The binder covers a largely helical surface on a bacterial LysR substrate-binding domain-containing protein, where aliphatic and aromatic side chains lie among arginines and glutamates. It is an antibody Fv, and its residues carry the prefix VH or VL, numbered sequentially along each chain. Every structure and binding effect described here comes from computation, and none has been measured.

Target sequence: MLLESLPAAEMIQAGIDDLGRGVESVPALLVSIGAPRLRRLGLPIPDATIPHPELRLYEILRRESPDAAHSKYNALIRRLVSFERAAECAR

Starting Fv: VH: QITLKESGPTLVKPTQTLTLTCTVSGFSLTSINVNWIRQPPGKALEWLGVILYNGDTGYNAAFMSRLTITKDNSKNQVVLTMNNMDPVDTATYYCARSAVDINPLVFDYWGQGTLVTVSS VL: DIQMTQSPSSLSASVGDRVTITCKASQDVDNRLAWYQQKPGKAPKLLIYDATNRYTGVPDRFSGSGYGTDFTFTISSLQPEDIATYFCQQALIFPLTFGQGTKLEIK

This is the structural model for those sequences.
């Protein structure tokens, strides 16, 4: 199964691309959070990831949607983990 | 050098409001995130909520209706307010710093805790 | 909420023994799993973060492993000062949740 066909694959690829360009986006933060497992799955994660990505992601979400920051954070993290689990199953 | 210390009443009657203060030294509250966590006797720790360096808060939904966390940066104090206390709220209450150079959802410095007993 | 279940709830071991404690999460938590040591009447101390990383100053005899839902905490050679309760904590999503603890005693 091709990893690019999995749910959230576009977000993961965007994060990889943004890390490679030095851009600190929400996808780049998510990929930084999942970097150890994503690398183990064979994805080309840059060596330099964003430090403290959990805090930075939470701060962005608090600024954008103060009342929904926890639920939005959780939703993004679950998309990351769902991708990782799907990728593990496709191996 | 970094310390957190909880202070407040040790006995509270049912329906009363609990107010606890966490006094922080060694760091500015504008550079750290402070969490409240409690431990009922013989039970697992329960995360209550967090106040971030910028003053934003996040609460455990189970306590959200009666929980408020505030801070005064100039006094290095974080304040927990919990309304409508019940005997099941008897616990040791801790304040704790979110870790800085690692995953910020783990806690690297803790206060020694204060036991709050809720009874008639 | 993610439920964290530890086993065993208690155990006794001799000095020098290898001790293993497990923690199971009700949902995949990636590597976002911490282990704490709590001695009687004291606050927890962070030992392991991100499943495998020792926190600053933590002796080499403490280690962690696992990913996803099944995690293991190991003391390679038990010392007398290791008498404590050990907790796992998932650090992936809110609310942050803890295991019920494993009480470790020396025979």
């Amino acid at each position: 199964m091709l990893l690019e066909s999995l749910p959230a694959a576009e977000m993961i690829q965007a994060g990889i691309d943004d890390l490679g360009r030095g851009v600190e986006s929400v996808p780049a933060l998510l990929v930084s959070i999942g970097a150890p497992r994503l690398r183990r799955l064979g994805l080309p994660i840059p060596d330099a990831t964003i430090p403290h990505p959990e805090l930075r992601l939470y701060e962005i979400l608090r600024r954008e949607s103060p009342d929904a920051a926890h639920s939005k954070y959780n939703a993004l993290i679950r998309r990351l983990v769902s991708f990782e689990r799907a990728a593990e199953c496709a191996r | 050098q970094i310390t957190l210390k909880e202070s407040g009443p040790t006995l509270v009657k049912p329906t009363q409001t609990l107010t606890l203060t966490c006094t922080v030294s060694g760091f500015s509250l504008t550079s750290i995130n402070v969490n409240w966590i409690r431990q009922p006797p013989g039970k697992a720790l329960e995360w209550l909520g967090v106040i971030l360096y910028n003053g934003d808060t996040g609460y455990n939904a189970a306590f959200m209706s009666r929980l408020t966390i505030t801070k005064d940066n100039s006094k290095n104090q974080v304040v927990l307010t919990m309304n409508n206390m019940d005997p099941v709220d008897t616990a040791t209450y801790y304040c704790a710093r979110s870790a800085v150079d690692i995953n910020p959802l783990v806690f690297d410095y803790w206060g020694q805790g204060t036991l709050v007993t809720v009874s008639s | 909420d993610i439920q964290m279940t530890q086993s065993p709830s208690s155990l006794s071991a001799s000095v020098g023994d290898r001790v293993t404690i497990t923690c199971k999460a009700s949902q995949d938590v990636d590597n976002r799993l911490a282990w704490y040591q709590q001695k009687p009447g004291k606050a927890p101390k962070l030992l392991i973060y991100d499943a495998t990383n020792r926190y600053t100053g933590v002796p080499d005899r403490f280690s962690g492993s696992g990913y996803g839902t099944d995690f293991t905490f190991t003391i390679s050679s038990l010392q007398p000062e290791d008498i404590a309760t050990y907790f796992c904590q998932q650090a992936l999503i809110f609310p942050l949740t803890f295991g019920q603890g494993t009480k470790l005693e020396i025979k």

In the starting model, VL L92, I93 and F94 of CDR-L3 lie along the target helix bearing H70, Y73, N74 and I77. From CDR-L1, VL D28 forms salt bridges with target R37 and R85, and VL R32 pairs with target E54. CDR-H2 meets target Y58, E59 and R62, while CDR-H3 rests near target E54 and L55. Each variant is made from and compared with the parent, meaning the best design at that point.

VL F94S, in CDR-L3, is predicted to diminish binding severely. The parent's phenylalanine nestles among target Y58, H70 and Y73, and its backbone hydrogen-bonds to target N74. With serine, the Fv can no longer be placed reliably on the target, probably because a small polar side chain cannot fill this aromatic site. The starting design remains the parent.

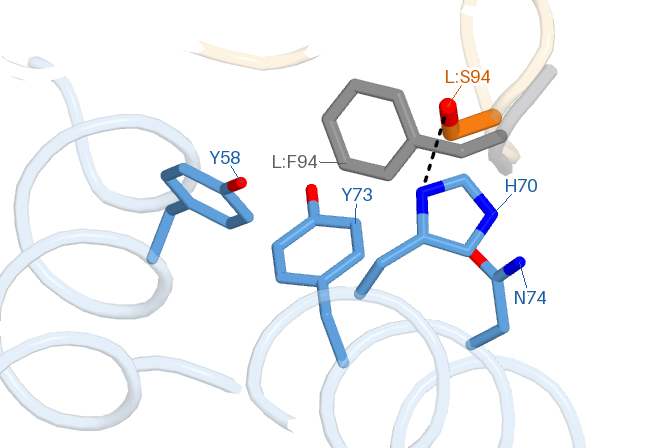
VL F94S beside target Y58, H70, Y73 and N74, with the old side chain in gray, the new one in orange and target residues in blue. In every panel, a dashed line is a polar contact in that particular model; the text follows the consensus of the predictions, so the two can differ.

VH L105F and VL D30L together are predicted to boost binding greatly. In CDR-H3, VH L105 only grazes target Y73, whereas the phenylalanine lies against target E54. In CDR-L1, VL D30 touches target R37 but sits close to the like charge of target E84; the leucine instead meets target I33 and V81. Elsewhere, VL I93 gains contact with target R78 and VH P104 loses it with target E54. Relief of repulsion and better nonpolar packing are both plausible causes, and the mutations cannot be credited separately. This variant becomes the parent.

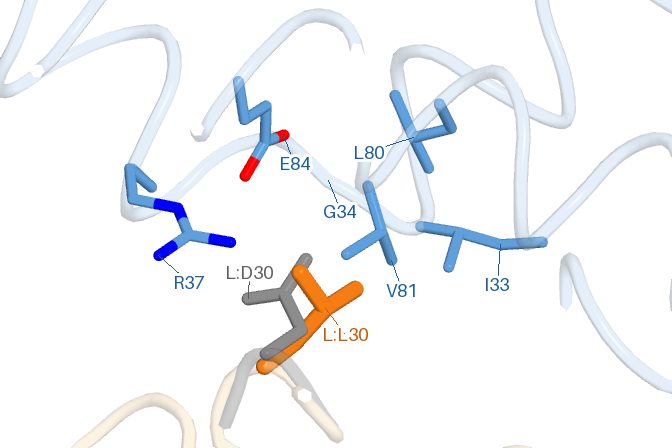
VL D30L among target I33, R37, V81 and E84.

The combination of VH L52R and VL I93D is computed to be highly unfavorable. VH L52 rests against target L55 and Y58, while the arginine ends up near the positive charge of target R62. At VL 93, aspartate hydrogen-bonds to target N74 but gives up the isoleucine's packing along target N74, I77 and R78. The whole Fv also docks differently, suggesting that charge is a poor substitute for nonpolar bulk in at least one of these places.

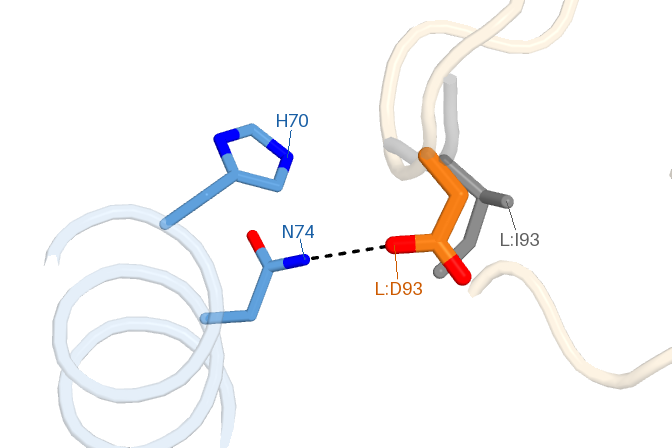
VL I93D near target H70 and N74, with the old binder laid onto the new pose.

VH N33V with VH N54L is predicted to be tolerated, with no clear gain. The valine in CDR-H1 loses a faint contact with target L55, and the leucine in CDR-H2 just reaches target R63, where asparagine had no consistent partner. VH V100 gains a backbone hydrogen bond to target H52, but VH Y53 lets go of target E59 and VL I93 of target R78. These shifts may cancel out, and the parent is unchanged.

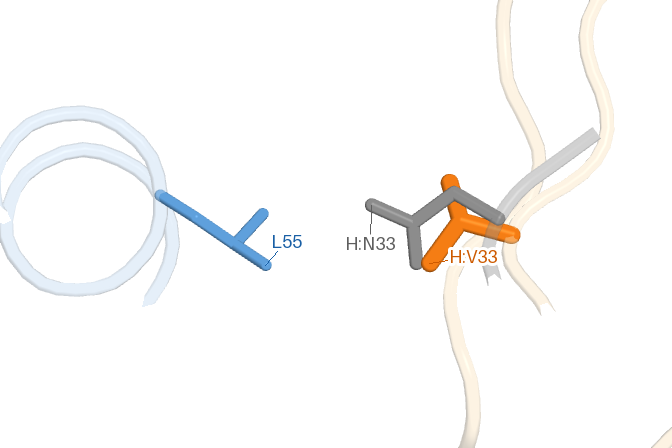
VH N33V next to target L55.

A variant carrying VL L30N and VL F94R is much less likely to bind, by the model. It has no dependable docked arrangement, so only the old contacts can be read. Asparagine removes the leucine that covers target I33 and V81, and arginine replaces the ring set among target Y58, H70 and Y73. Losing hydrophobic contact at either site could account for the result.

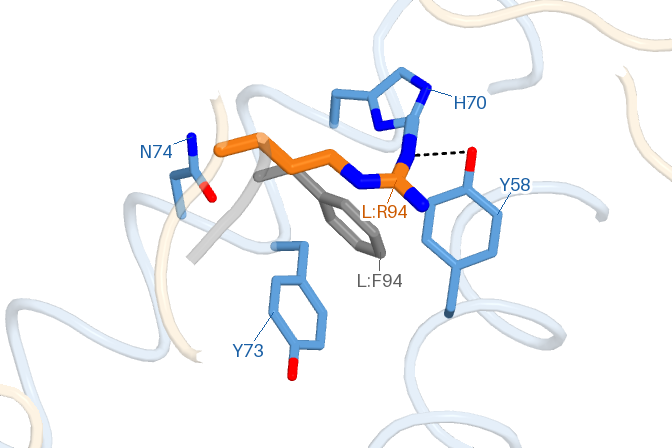
VL F94R with target Y58, H70, Y73 and N74.

Pairing VH T57W with VH F105H is expected to hurt binding. Tryptophan keeps the backbone hydrogen bond to target R62, and histidine stays against target E54 while adding a hydrogen bond to target Y73. VH D56 also gains a salt bridge to target R62, and VH V100 a backbone hydrogen bond to target H52. The contacts do not explain the decline, and neither mutation is kept.

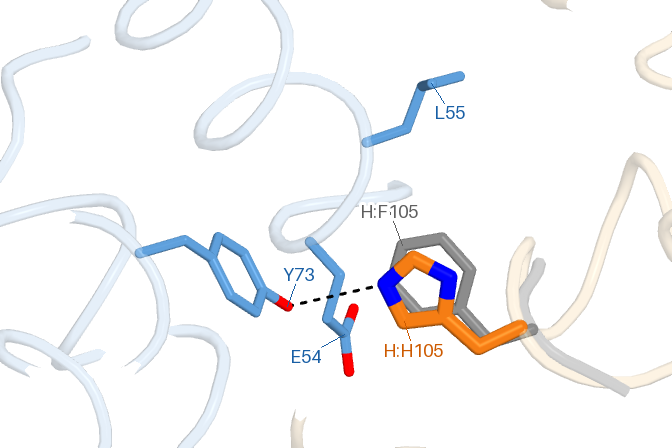
VH F105H alongside target E54, L55 and Y73.

VH D56Y, in CDR-H2, is computed to be roughly neutral. In this parent the aspartate only brushes target R62. Tyrosine lies along target R62 and R63, and neighboring VH T57 gains a hydrogen bond to target R62. Extra contact with these flexible arginines apparently adds little, so the parent retains aspartate.

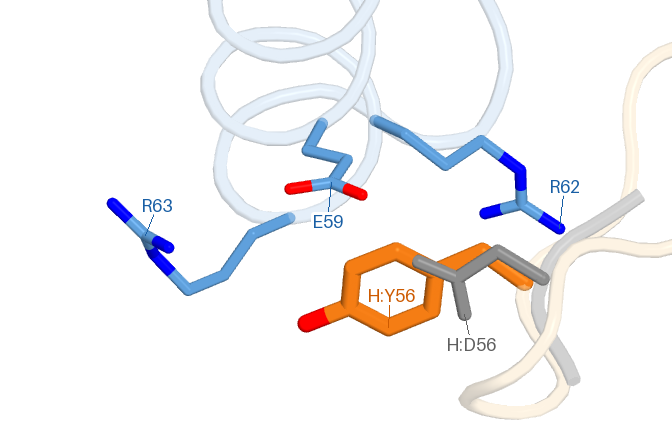
VH D56Y near target E59, R62 and R63.

VL L30K is predicted to be very damaging. The leucine's contact with target I33 and V81 gives way to a complex with no well-defined orientation. Although target E84 is nearby, lysine would bring a charge to a nonpolar patch that also borders target R37. This position seems to need a hydrophobic side chain, which fits the poorer showing of the designs with aspartate or asparagine there.

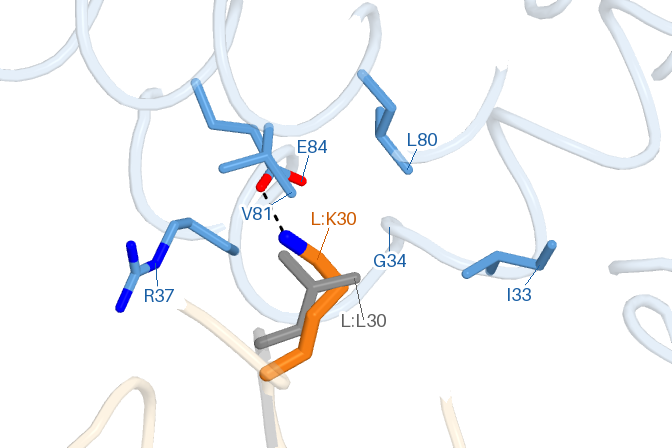
VL L30K among target I33, R37, V81 and E84.

Introducing VL L92Y together with VL F94N is expected to hurt binding badly. In the parent, VL L92 leans on target I77 and VL F94 occupies the aromatic site; the variant settles into no trustworthy binding mode. Loss of the phenylalanine ring may be enough, as it is with serine, so the effect of tyrosine at VL 92 remains uncertain.

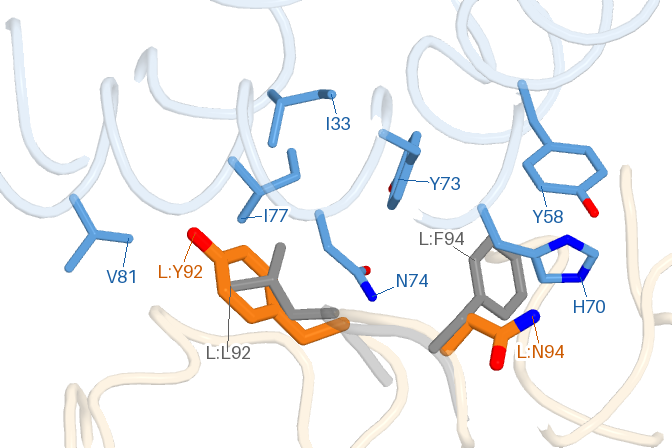
VL L92Y and VL F94N with target residues including Y58, H70, Y73 and I77.

VH I102S plus VL I93Y is predicted to be advantageous. In CDR-H3, a glancing contact between VH I102 and target H52, a loop residue, becomes a backbone hydrogen bond from the serine. The tyrosine spans target N74, I77 and R78 as isoleucine did, while VL Q27 loses its hydrogen bond to target R78. A broad ring may cover the helix better, or the smaller serine may let CDR-H3 approach more closely. Both mutations are carried into the new parent.

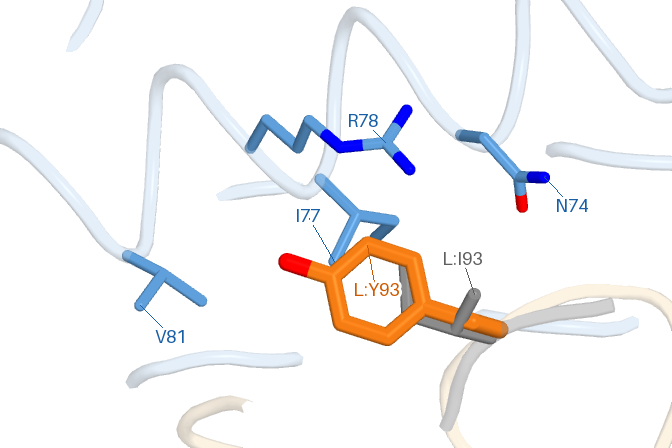
VL I93Y against target N74, I77, R78 and V81.

With VL D28M and VL F94S, the Fv is far less likely to bind, by the model. No reliable placement is found. Methionine cannot reproduce the aspartate's salt bridges to target R37 and R85, and serine again removes the ring from target Y58, H70 and Y73. Since VL F94S alone is so damaging in the starting design, this variant says little about the cost of losing VL D28.

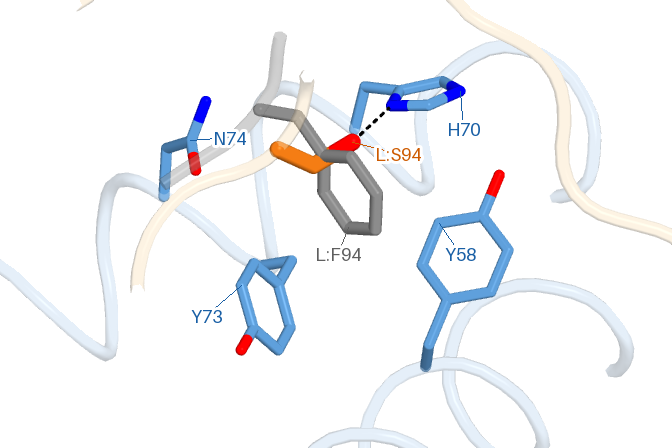
VL F94S facing target Y58, H70, Y73 and N74.

The single mutation VH P104S is predicted to boost binding. Serine preserves the proline's contact with target L55 and adds a hydrogen bond to target H52. Proline has no hydrogen-bond donor, so the gain plausibly comes from a small polar residue engaging the histidine, perhaps helped by a less constrained CDR-H3 backbone. The parent now includes VH S104.

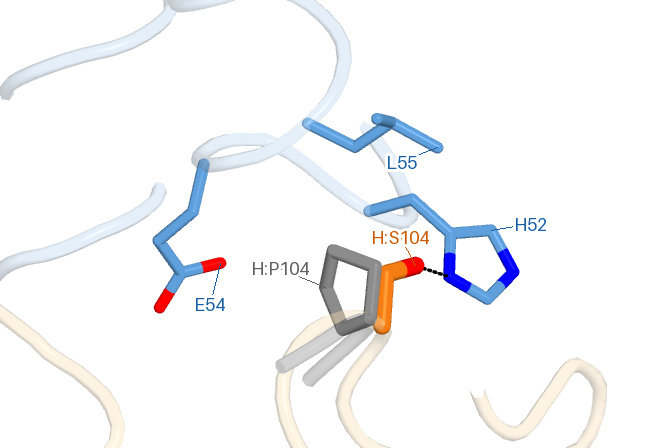
VH P104S beside target H52, E54 and L55.

VL L92I combined with VL Y93R is computed to be unfavorable. Isoleucine behaves like leucine, touching target I77 and keeping a backbone hydrogen bond to target Y73. Arginine still stretches across target N74, I77 and R78, but puts its positive charge close to that of R78. Repulsion is a reasonable explanation, although a cost from the differently branched isoleucine cannot be excluded.

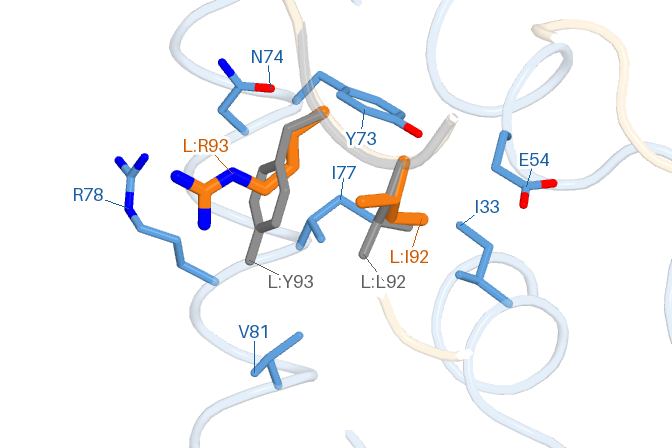
VL Y93R and VL L92I with target residues including Y73, N74, I77 and R78.

VH V100H and VL Q27R are expected neither to help nor to hurt as a pair. The hydrogen bond from VH 100 to target H52 uses the backbone and survives the change of side chain. VL Q27 scarcely reaches target R78, whereas arginine lies against it, so added contact may offset the meeting of like charges. The parent stays as it is.

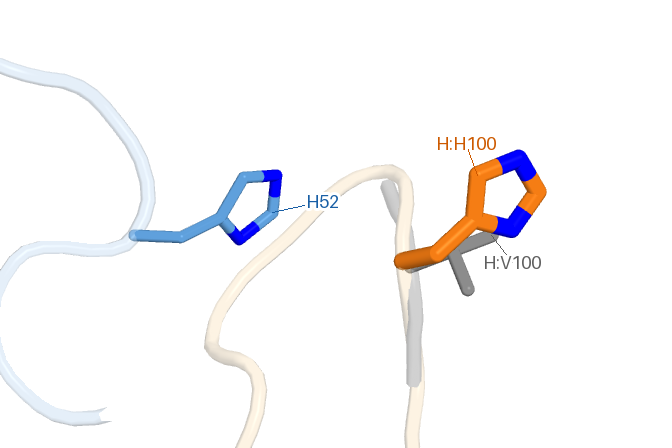
VH V100H next to target H52.

Making VH N33E and VH S102Y together is predicted to diminish binding. Glutamate contacts target L55 more fully than asparagine does, but brings a negative charge near target E59. Tyrosine maintains the backbone hydrogen bond to target H52. Charge repulsion would fit the earlier tolerance of uncharged valine at VH 33, though the tyrosine's bulk may also contribute.

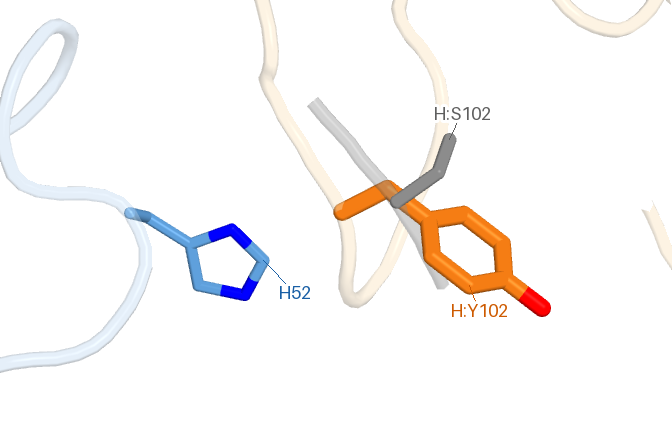
VH S102Y beside target H52.

The CDR-H3 mutations VH V100I and VH S102A are predicted to be tolerated, leaving binding about level. Isoleucine retains the valine's backbone hydrogen bond to target H52, while alanine loses the serine's and only skims the histidine. This suggests that the bond from VH 102 is dispensable in this setting. Neither mutation is carried forward.

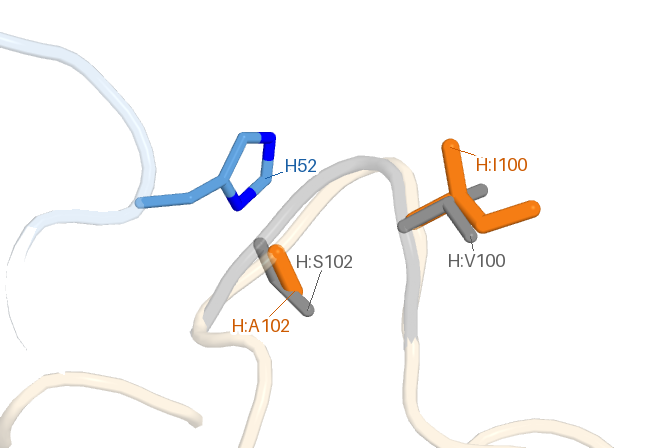
VH V100I and VH S102A around target H52.

VH S102I with VL Y93F is computed to make no appreciable difference. Isoleucine, the starting residue at VH 102, here keeps the backbone hydrogen bond to target H52, and phenylalanine covers target N74, I77 and R78 just as tyrosine does. Neither hydroxyl appears essential. That hints at the ring at VL 93 as the source of the earlier joint gain, although no variant isolates it. The parent is retained.

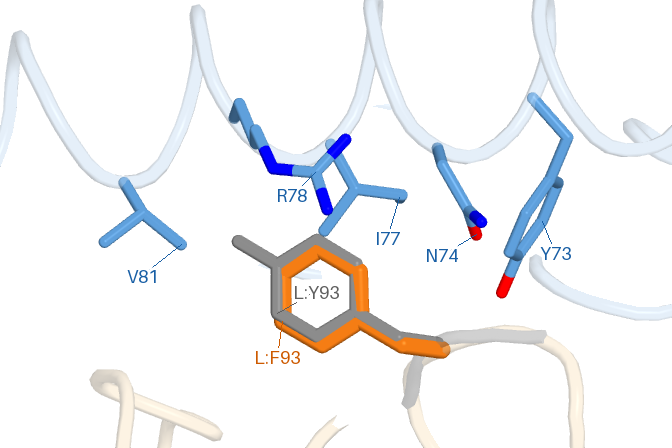
VL Y93F along target Y73, N74, I77, R78 and V81.

The best design overall carries VH I102S, P104S and L105F with VL D30L and I93Y. It is predicted to bind far better than the starting Fv, and its interface is modelled with confidence.

Final Fv: VH: QITLKESGPTLVKPTQTLTLTCTVSGFSLTSINVNWIRQPPGKALEWLGVILYNGDTGYNAAFMSRLTITKDNSKNQVVLTMNNMDPVDTATYYCARSAVDSNSFVFDYWGQGTLVTVSS VL: DIQMTQSPSSLSASVGDRVTITCKASQDVLNRLAWYQQKPGKAPKLLIYDATNRYTGVPDRFSGSGYGTDFTFTISSLQPEDIATYFCQQALYFPLTFGQGTKLEIK

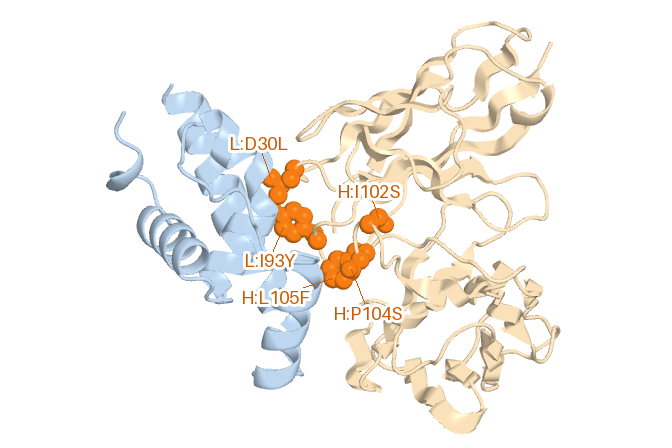
The whole final complex, with the target in pale blue, the binder in pale orange and side chains that differ from the start as orange spheres.

For this target, the predictions favor hydrophobic VL side chains set against the helices. The clearest cases are phenylalanine at VL 94, among target Y58, H70 and Y73, and leucine at VL 30, over target I33 and V81; a single polar or charged replacement is computed to be very costly at each. Paired mutations also support tyrosine or phenylalanine at VL 93, along target N74, I77 and R78, with VL L92 beside it. Around these residues the best model keeps complementary charges, VL D28 with target R37 and R85 and VL R32 with target E54, though their individual contributions are untested.

In VH, the predictions favor serine at 104 to hydrogen-bond with target H52 and, on less direct evidence, phenylalanine at 105 against target E54 and L55 and leucine at 52 against target Y58. VH 100 and 102 reach target H52 through the backbone and accept several side chains. The models argue most strongly against removing the ring at VL 94 or placing a charge at VL 30. They also disfavor combinations that put a charge at VL 93, an arginine at VH 52 near target R62, or a glutamate at VH 33 near target E59.